Mutating a minibinder against lasso peptide biosynthesis B2 protein

The target, lasso peptide biosynthesis B2 protein from Actinomycetes: MIPWEQRNRRRTLRDRIATRLALTAGYVLARQPARRLRRIMERLSRGARPATRAETQAAVDSVLSASLPMHGLKACLPRSVSVALRCRLRGTWPTWCTGVSRSLPPAAHAWVEADGEPVGEGDGDRGEFAFVKMLVVAPRDERTYGTARTRS

The starting binder, 72 residues long: MSEEEEEAKILLELFKKTAELLLKRLKSVSDESTRKMIYSKLKEMIFFLGIINPDDKADDFIESIKDQIKKL

Predicted starting complex, target first:
């Protein structure tokens, strides 16, 4: 019992630190010029495998549990960036999405997906998924070195 | 062109038109609280345009809106 609690406490501490780093970076990156944010997200996605839905949900839960402001309606950009960064600290990347609502007046939104499905945007609430994707920064399934080489 | 790509282009143009409309409203509204709200929304829309539209002409549109705001 005690060894389990001590090991679990160390994992929890690492998770808390990693989440706070992701939150801080998410807020900082969300204030950057849009072109810089795009470039950074694109570069970070290159070194990571696709996050599973479970991994992406865990990152969402971590970010939301660590920061009350991240629940807010205007927090979609720093939240989605923080979630992607939290995944990246585990070597994974969710699909980071931005887009515009189909409803009028059109509104911008940023979110993450796993396996083509939004994560952390409300269970079964299609309102949040009346958005059409525009910029998408997806993970690479694996590093495909020499793809043209295998077809030459 | 796919149905999703066509829809995205239509919505992007509608998003741009909405930003232009907000700019027109900003020029005509005198209430300070309302002006701040419109300004905040317009800045948010301009920022997202920089993310979602990779076209270099979107940068020209964005700068044009920013310049018009500065003249207010």
């Amino acid at each position: 019992m005690i060894p389990w609690e001590q090991r679990n406490r160390r994992r929890t501490l690492r998770d808390r630190i990693a989440t706070r780093l992701a939150l801080t970076a998410g807020y900082v990156l969300a204030r950057q010029p849009a072109r810089r944010l795009r470039r950074i997200m694109e570069r970070l996605s290159r070194g990571a495998r696709p996050a599973t839905r479970a991994e992406t949900q865990a990152a969402v839960d971590s970010v939301l549990s660590a920061s009350l402001p991240m629940h807010g309606l205007k927090a979609c950009l720093p939240r989605s960036v923080s979630v992607a960064l939290r995944c990246r600290l585990r070597g994974t990347w969710p699909t980071w999405c931005t887009g515009v609502s189909r409803s009028l007046p059109p509104a911008a939104h940023a979110w993450v997906e796993a396996d083509g499905e939004p994560v952390g945007e409300g269970d079964g609430d299609r309102g949040e998924f009346a958005f059409v994707k525009m910029l998408v920064v997806a993970p690479r399934d694996e590093r495909t070195y020499g793809t043209a080489r295998t077809r030459s | 062109m796919s149905e999703e790509e066509e829809e995205a282009k239509i919505l992007l143009e509608l998003f741009k038109k909405t930003a232009e409309l907000l700019l027109k409203r900003l020029k005509s509204v005198s209430d300070e609280s309302t002006r701040k709200m419109i300004y905040s929304k317009l800045k948010e829309m301009i920022f997202f345009l920089g993310i979602i539209n990779p076209d270099d002409k979107a940068d020209d549109f964005i700068e044009s809106i920013k310049d018009q705001i500065k003249k207010l």

The site combines target strands (Thr98, Val100, Ala108, Val132, Met134), a loop (Arg102 to Ala107) and helices (Ala34, Arg35, Arg38, Leu77). The binder's first helix lies against the loop and strands, and its second against the strands and helices.

Every structure and binding outcome here is computed, not measured. Each mutant is compared with the baseline, the best design so far. Mutated residues are the binder's, and the residues they contact are the target's.

1. Does Phe48 to Met enhance binding? Prediction: No, binding is essentially unaltered. In the second helix, Phe48 rests against target Ala108 and His109, while Met keeps only Ala108. A long, flexible hydrophobic chain seems an adequate substitute for the ring.

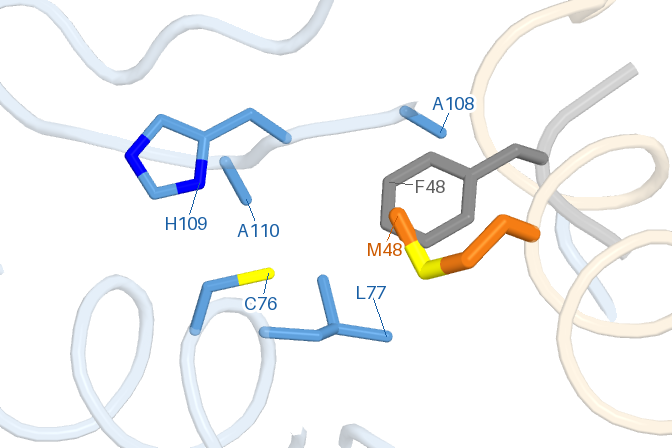
Phe48 to Met near target Ala108 and His109, with the old side chain gray, the new one orange and target residues blue. Only one of the repeated predictions is pictured each time, with dashes for its possible hydrogen bonds; the discussion ignores those that don't recur across predictions.

2. Do Leu11 to Met, Leu12 to Met and Ile52 to Leu together strengthen or weaken binding? Prediction: Neither; it stays about the same. In the first helix, Met11 adds target Val100 to Arg102 and Val132, and Met12 stays on Met134. In the second, Leu52 adds Gly99 to Thr98 and Met134. These conservative swaps bring no net gain.

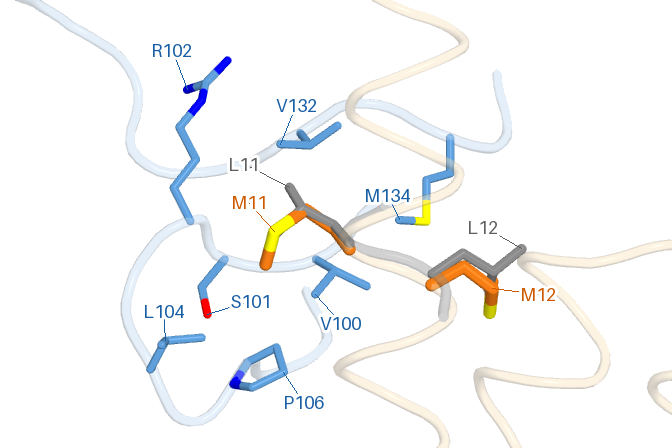
Leu11 to Met and Leu12 to Met near target Val100, Arg102, Val132 and Met134.

3. Does combining Leu12 to Tyr, Ile51 to Phe and Ile52 to Val help or harm binding? Prediction: It harms it greatly. Tyr12 keeps target Met134, Phe51 extends from Ala34 and Thr98 to Leu37, Leu77 and Trp96, and Val52 trades Thr98 for Leu135. The broader contact does not explain the decline, and no single mutation can be blamed.

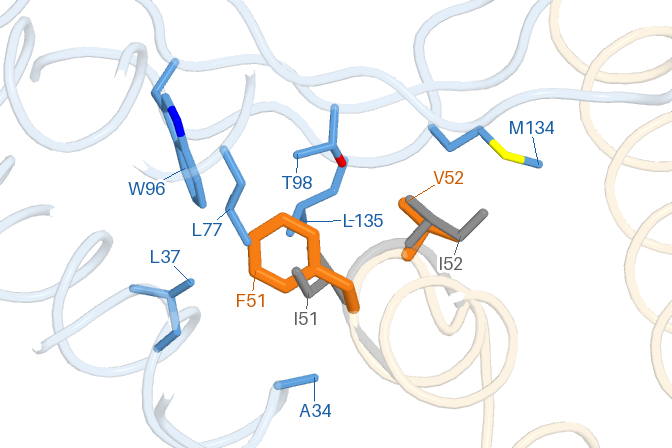
Ile51 to Phe and Ile52 to Val near target Leu37, Trp96, Thr98 and Met134.

4. If we introduce Glu7 to Asp, Phe48 to Tyr and Ile52 to Leu, should the binder improve? Prediction: No, expect a decline. In the first helix, the shorter Asp7 loses the salt bridge to target Arg102 and the contact with Val132. Tyr48 loses His109, while Leu52 again adds Gly99. Either loss may contribute.

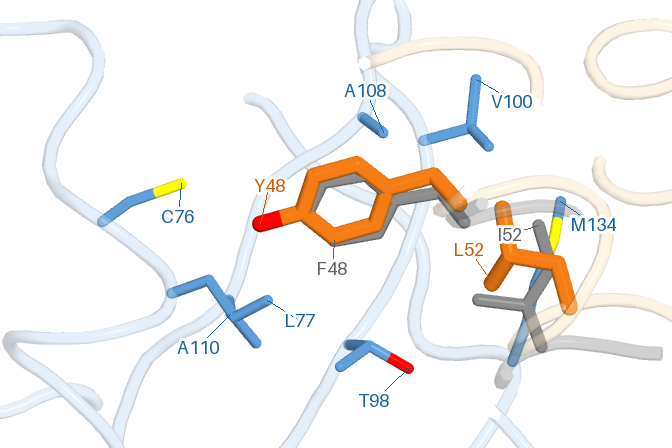
Ile52 to Leu and Phe48 to Tyr near target Thr98, Ala108 and Met134.

5. Does the Phe48 to Val mutant bind more strongly? Prediction: No, it appears to bind far more weakly. Phe48 lies against target Ala108 and His109, but the mutant has no reliable modelled placement. Short, branched Val probably cannot fill the space that Phe or Met does.

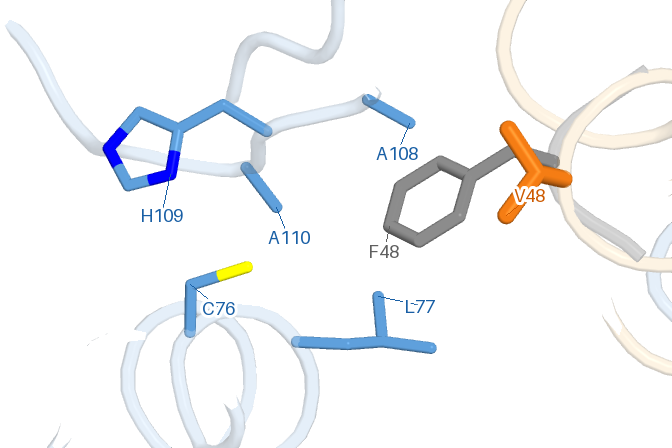
Phe48 to Val near target Ala108 and His109.

6. How does Leu11 to Met alone stack up against the baseline? Prediction: Ahead of it, so it becomes the new baseline. Met11 keeps target Arg102 and Val132 and adds Pro106, perhaps because an unbranched chain reaches farther. Binder Phe47 gains target Leu37 and Phe48 gains Thr98 and Gly99, though binder Ala8 and Thr18 lose contact. The companion mutations in mutant 2 may mask this benefit.

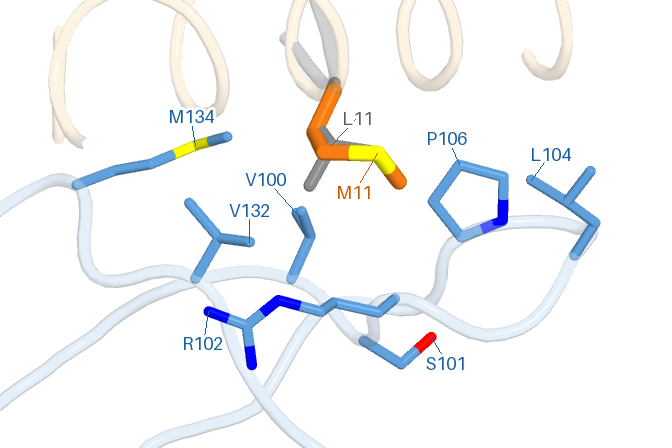
Leu11 to Met near target Arg102, Pro106 and Val132.

7. Do Glu44 to Trp, Phe47 to Tyr and Pro54 to Thr together enhance binding? Prediction: Yes, and all three join Met11 in the baseline. In the second helix, Glu44 has no stable partner, whereas Trp44 covers target Leu77 and Ala108 and hydrogen-bonds to the Ala108 backbone. Tyr47 retains the old ring's contacts, adds Gln32 and Pro33, and hydrogen-bonds to the Gln32 backbone. Thr54, in a loop, only grazes Arg38 and Leu135. Rings that also offer hydrogen bonds plausibly suit this patch, but individual contributions are unresolved.

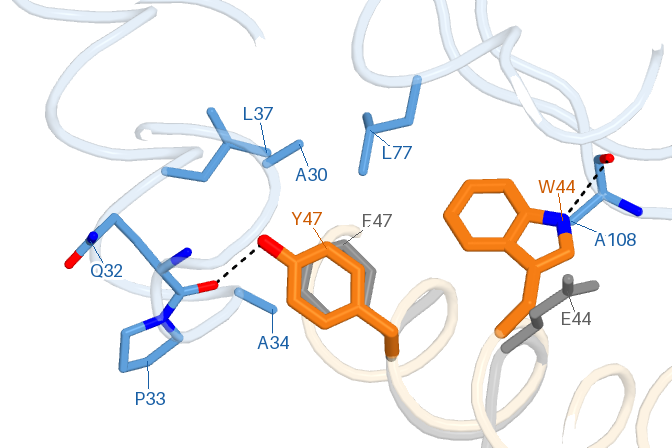
Phe47 to Tyr and Glu44 to Trp near target Gln32, Leu77 and Ala108.

8. Does Gly50 to Asp strengthen or weaken binding? Prediction: Neither, to any meaningful degree. This second-helix position keeps its backbone hydrogen bond to target Arg38, which needs no particular side chain, and adds Ala34. Binder Asp59 gains a salt bridge to target Arg35 while binder Asp56 loses one to Arg38, possibly an even trade.

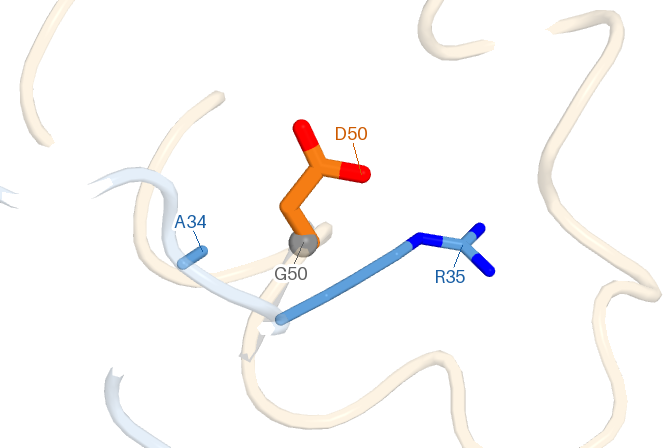
Gly50 to Asp near target Ala34 and Arg35.

9. Does combining Leu14 to Ile, Phe48 to Met and Asp56 to Tyr help or harm binding? Prediction: It harms it. Ile14, in the first helix, keeps target Pro106. Met48 holds Thr98 and Ala108 but gives up Gly99, Val100 and Met134. In the loop, Tyr56 replaces salt bridges to Arg35, Arg38 and Arg39 with packing and a hydrogen bond to Arg38. Lost charge pairing and thinner packing are both possible causes.

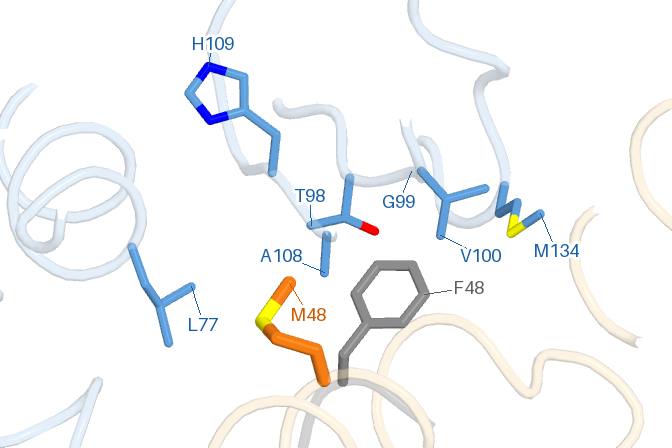
Phe48 to Met near target Thr98, Val100, Ala108 and Met134.

10. If we introduce Glu7 to Leu, Ser40 to Arg and Asp56 to Asn, should the binder improve? Prediction: No, expect no meaningful change. Leu7 touches target Arg102 without a salt bridge, but binder Glu4 supplies one, perhaps compensating. Position 40 stays off the interface. Asn56 hydrogen-bonds to target Arg35, so the salt bridges of Asp56 look dispensable in this combination.

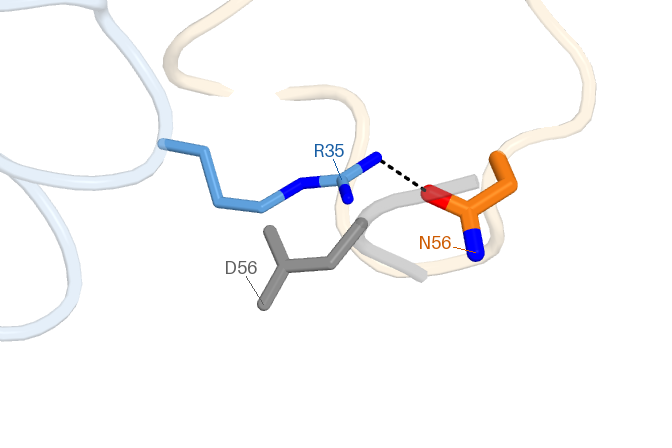
Asp56 to Asn near target Arg35, with the old binder laid onto the new pose.

11. Does the mutant with Glu7 to Ser, Leu14 to Phe and Phe48 to Leu bind more strongly? Prediction: No, it appears to bind much more weakly. Little Ser7 loses target Arg102 and Val132, bulky Phe14 moves from Pro106 to Leu104, and Leu48 retains only Ala108. Disturbing both helices at once may be what costs so much.

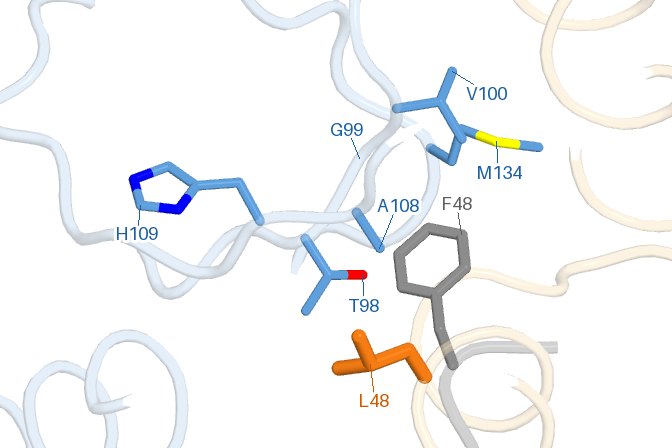
Phe48 to Leu near target Thr98, Val100 and Ala108.

12. How does Leu14 to Ile alone stack up against the baseline? Prediction: Roughly level. Both similarly sized side chains rest on target Pro106, suggesting that this mutation is not the main problem in mutant 9.

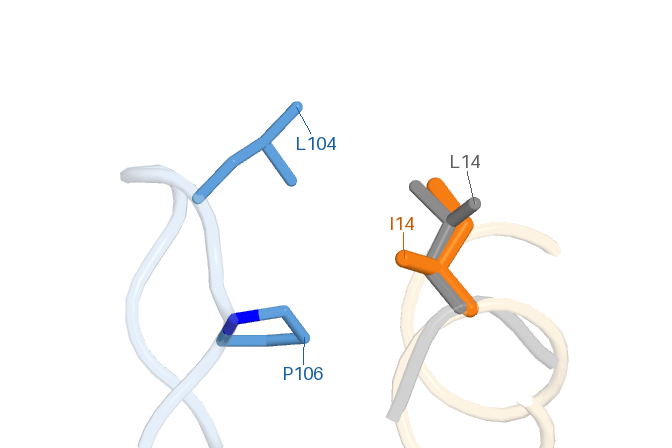
Leu14 to Ile near target Leu104 and Pro106.

13. Does Phe48 to Leu alone enhance binding? Prediction: No, binding is about the same. Leu48 keeps target Thr98 and Ala108 while losing Gly99, Val100 and Met134. Neighbors may compensate, as binder Trp44 gains target Cys76 and His109, and binder Ile51 gains Trp96. Leu48 by itself therefore does not account for mutant 11.

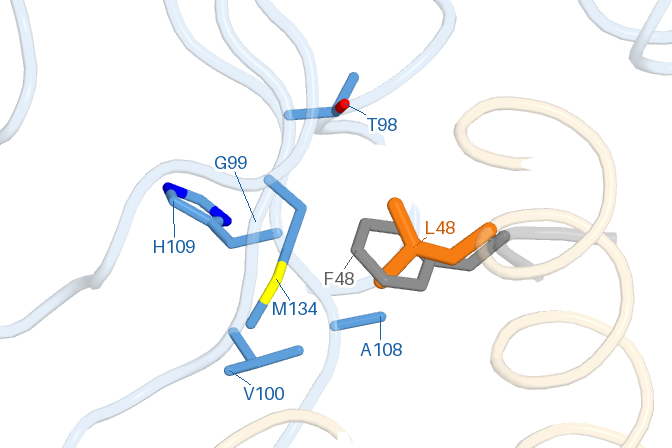
Phe48 to Leu near target Thr98, Gly99, Ala108 and Met134.

14. Does Met11 to Trp strengthen or weaken binding? Prediction: Neither; it holds about steady. Trp11 keeps target Arg102, Pro106 and Val132 and adds Ser103 and Leu104. The loop apparently has room for a large ring without rewarding the extra coverage.

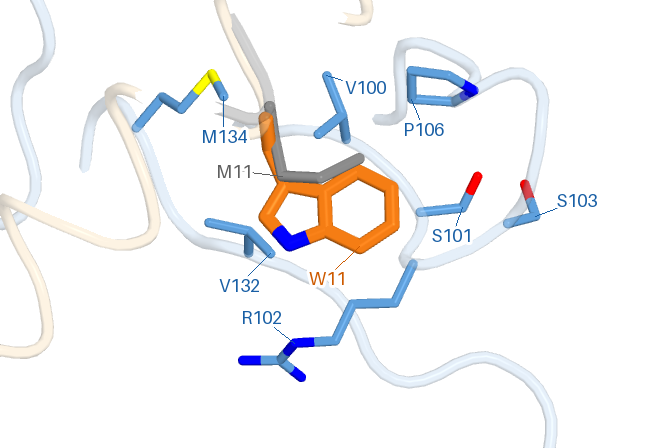
Met11 to Trp near target Arg102, Ser103, Pro106 and Val132.

15. Does Phe15 to Leu help or harm binding? Prediction: Neither, really. This first-helix residue still meets target Val100, Pro106 and Ala107, losing only Ala108. Hydrophobic bulk seems to matter more here than aromaticity.

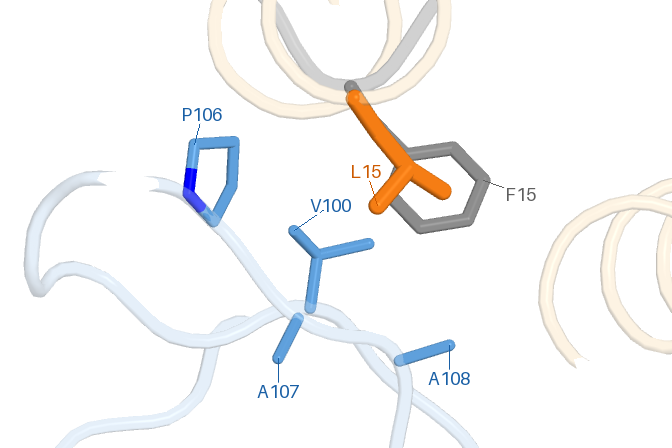
Phe15 to Leu near target Val100, Pro106, Ala107 and Ala108.

16. If we introduce Glu7 to Lys, Met11 to Ser and Phe48 to Ile, should the binder improve? Prediction: No, expect a decline. Lys7 puts a like charge near target Arg102 and loses contact. Ser11 merely brushes the surface Met11 covers, Ile48 keeps only Thr98 and Ala108, and binder Leu14 and Phe15 slip off target Pro106. A loosened first helix is a plausible cause.

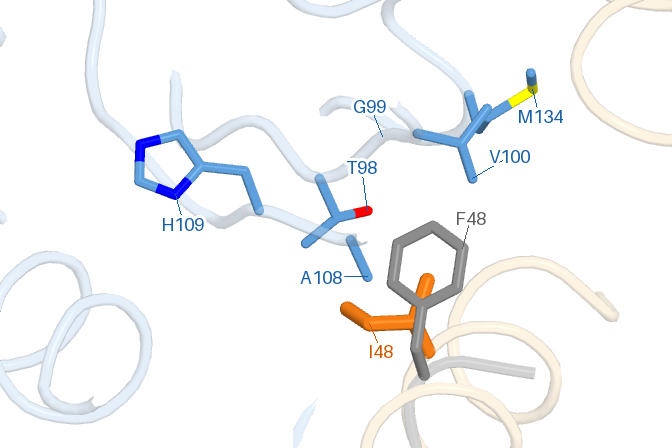
Phe48 to Ile near target Thr98, Val100 and Ala108.

17. Does the Ile52 to Glu mutant bind more strongly? Prediction: No, it appears far weaker. Glu52 keeps target Met134 and adds hydrogen bonds to Thr98 and the Leu135 backbone. These probably cannot repay the cost of stripping water from a charge beside hydrophobic residues. The backbone bond from binder Gly50 to target Arg38 also disappears.

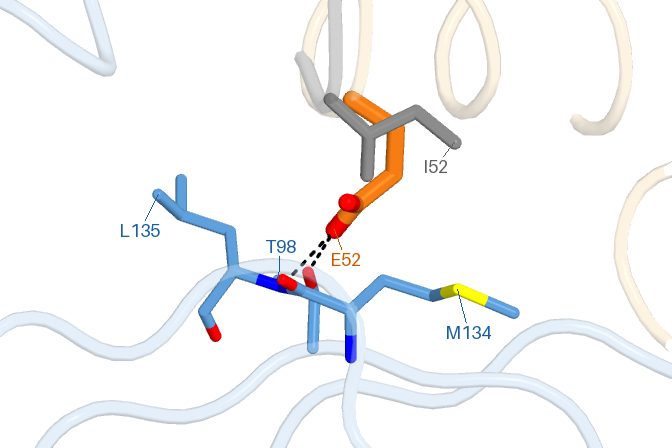
Ile52 to Glu near target Thr98, Met134 and Leu135.

18. How does the mutant with Leu12 to Ile, Phe15 to Tyr and Phe48 to Ala stack up against the baseline? Prediction: Far behind it. Ile12 sits more firmly on target Met134, but Tyr15 loses Val100, tiny Ala48 only skims Ala108, and binder Trp44 loses its hold on that residue. A gap at position 48 would fit the Val result, though this mutant does not isolate it.

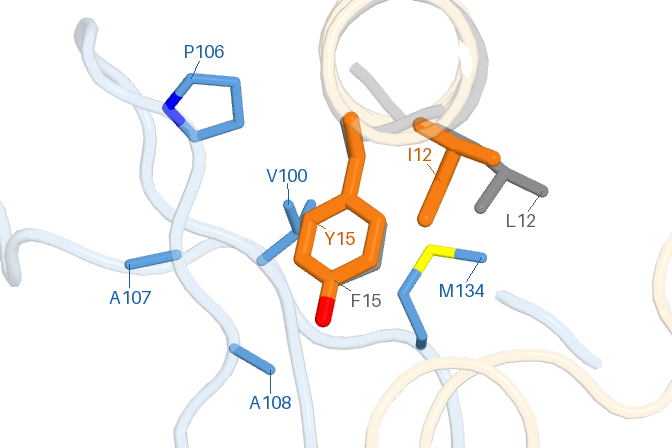
Phe15 to Tyr and Leu12 to Ile near target Val100, Ala108 and Met134.

The best design is mutant 7, carrying Leu11 to Met, Glu44 to Trp, Phe47 to Tyr and Pro54 to Thr. It is predicted to bind far better than the starting design, with a confidently modelled interface.

Its sequence: MSEEEEEAKIMLELFKKTAELLLKRLKSVSDESTRKMIYSKLKWMIYFLGIINTDDKADDFIESIKDQIKKL

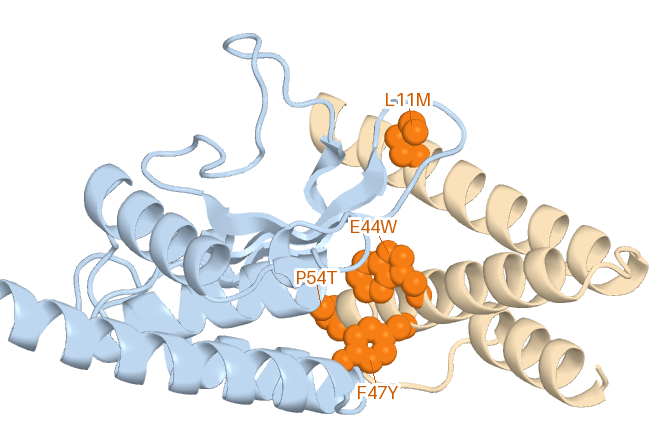
The final complex, with the target pale blue, the binder pale orange and side chains that differ from the start as orange spheres.

The predictions favor a hydrophobic center with polar contacts around it. On the binder's first helix, they favor Met or Trp at 11, Leu or Ile at 14, and Phe or Leu at 15, all facing the target loop around Pro106. On the second, they favor Phe or Leu at 48 over the target strands (Met is tolerated in the starting design) and hydrophobic Ile52 against target Met134. Trp44 and Tyr47, gained together with Thr54, add packing and hydrogen bonds to the target backbone. Binder Glu7 and Asp56 pair with target arginines but appear replaceable in at least one combination.

The clearest things to avoid are a small side chain such as Val at 48 and a charge such as Glu at 52. Ser at 11 and Phe at 14 or 51 are also suspect, though they appear only alongside other mutations. Extra contacts alone do not guarantee better predicted binding.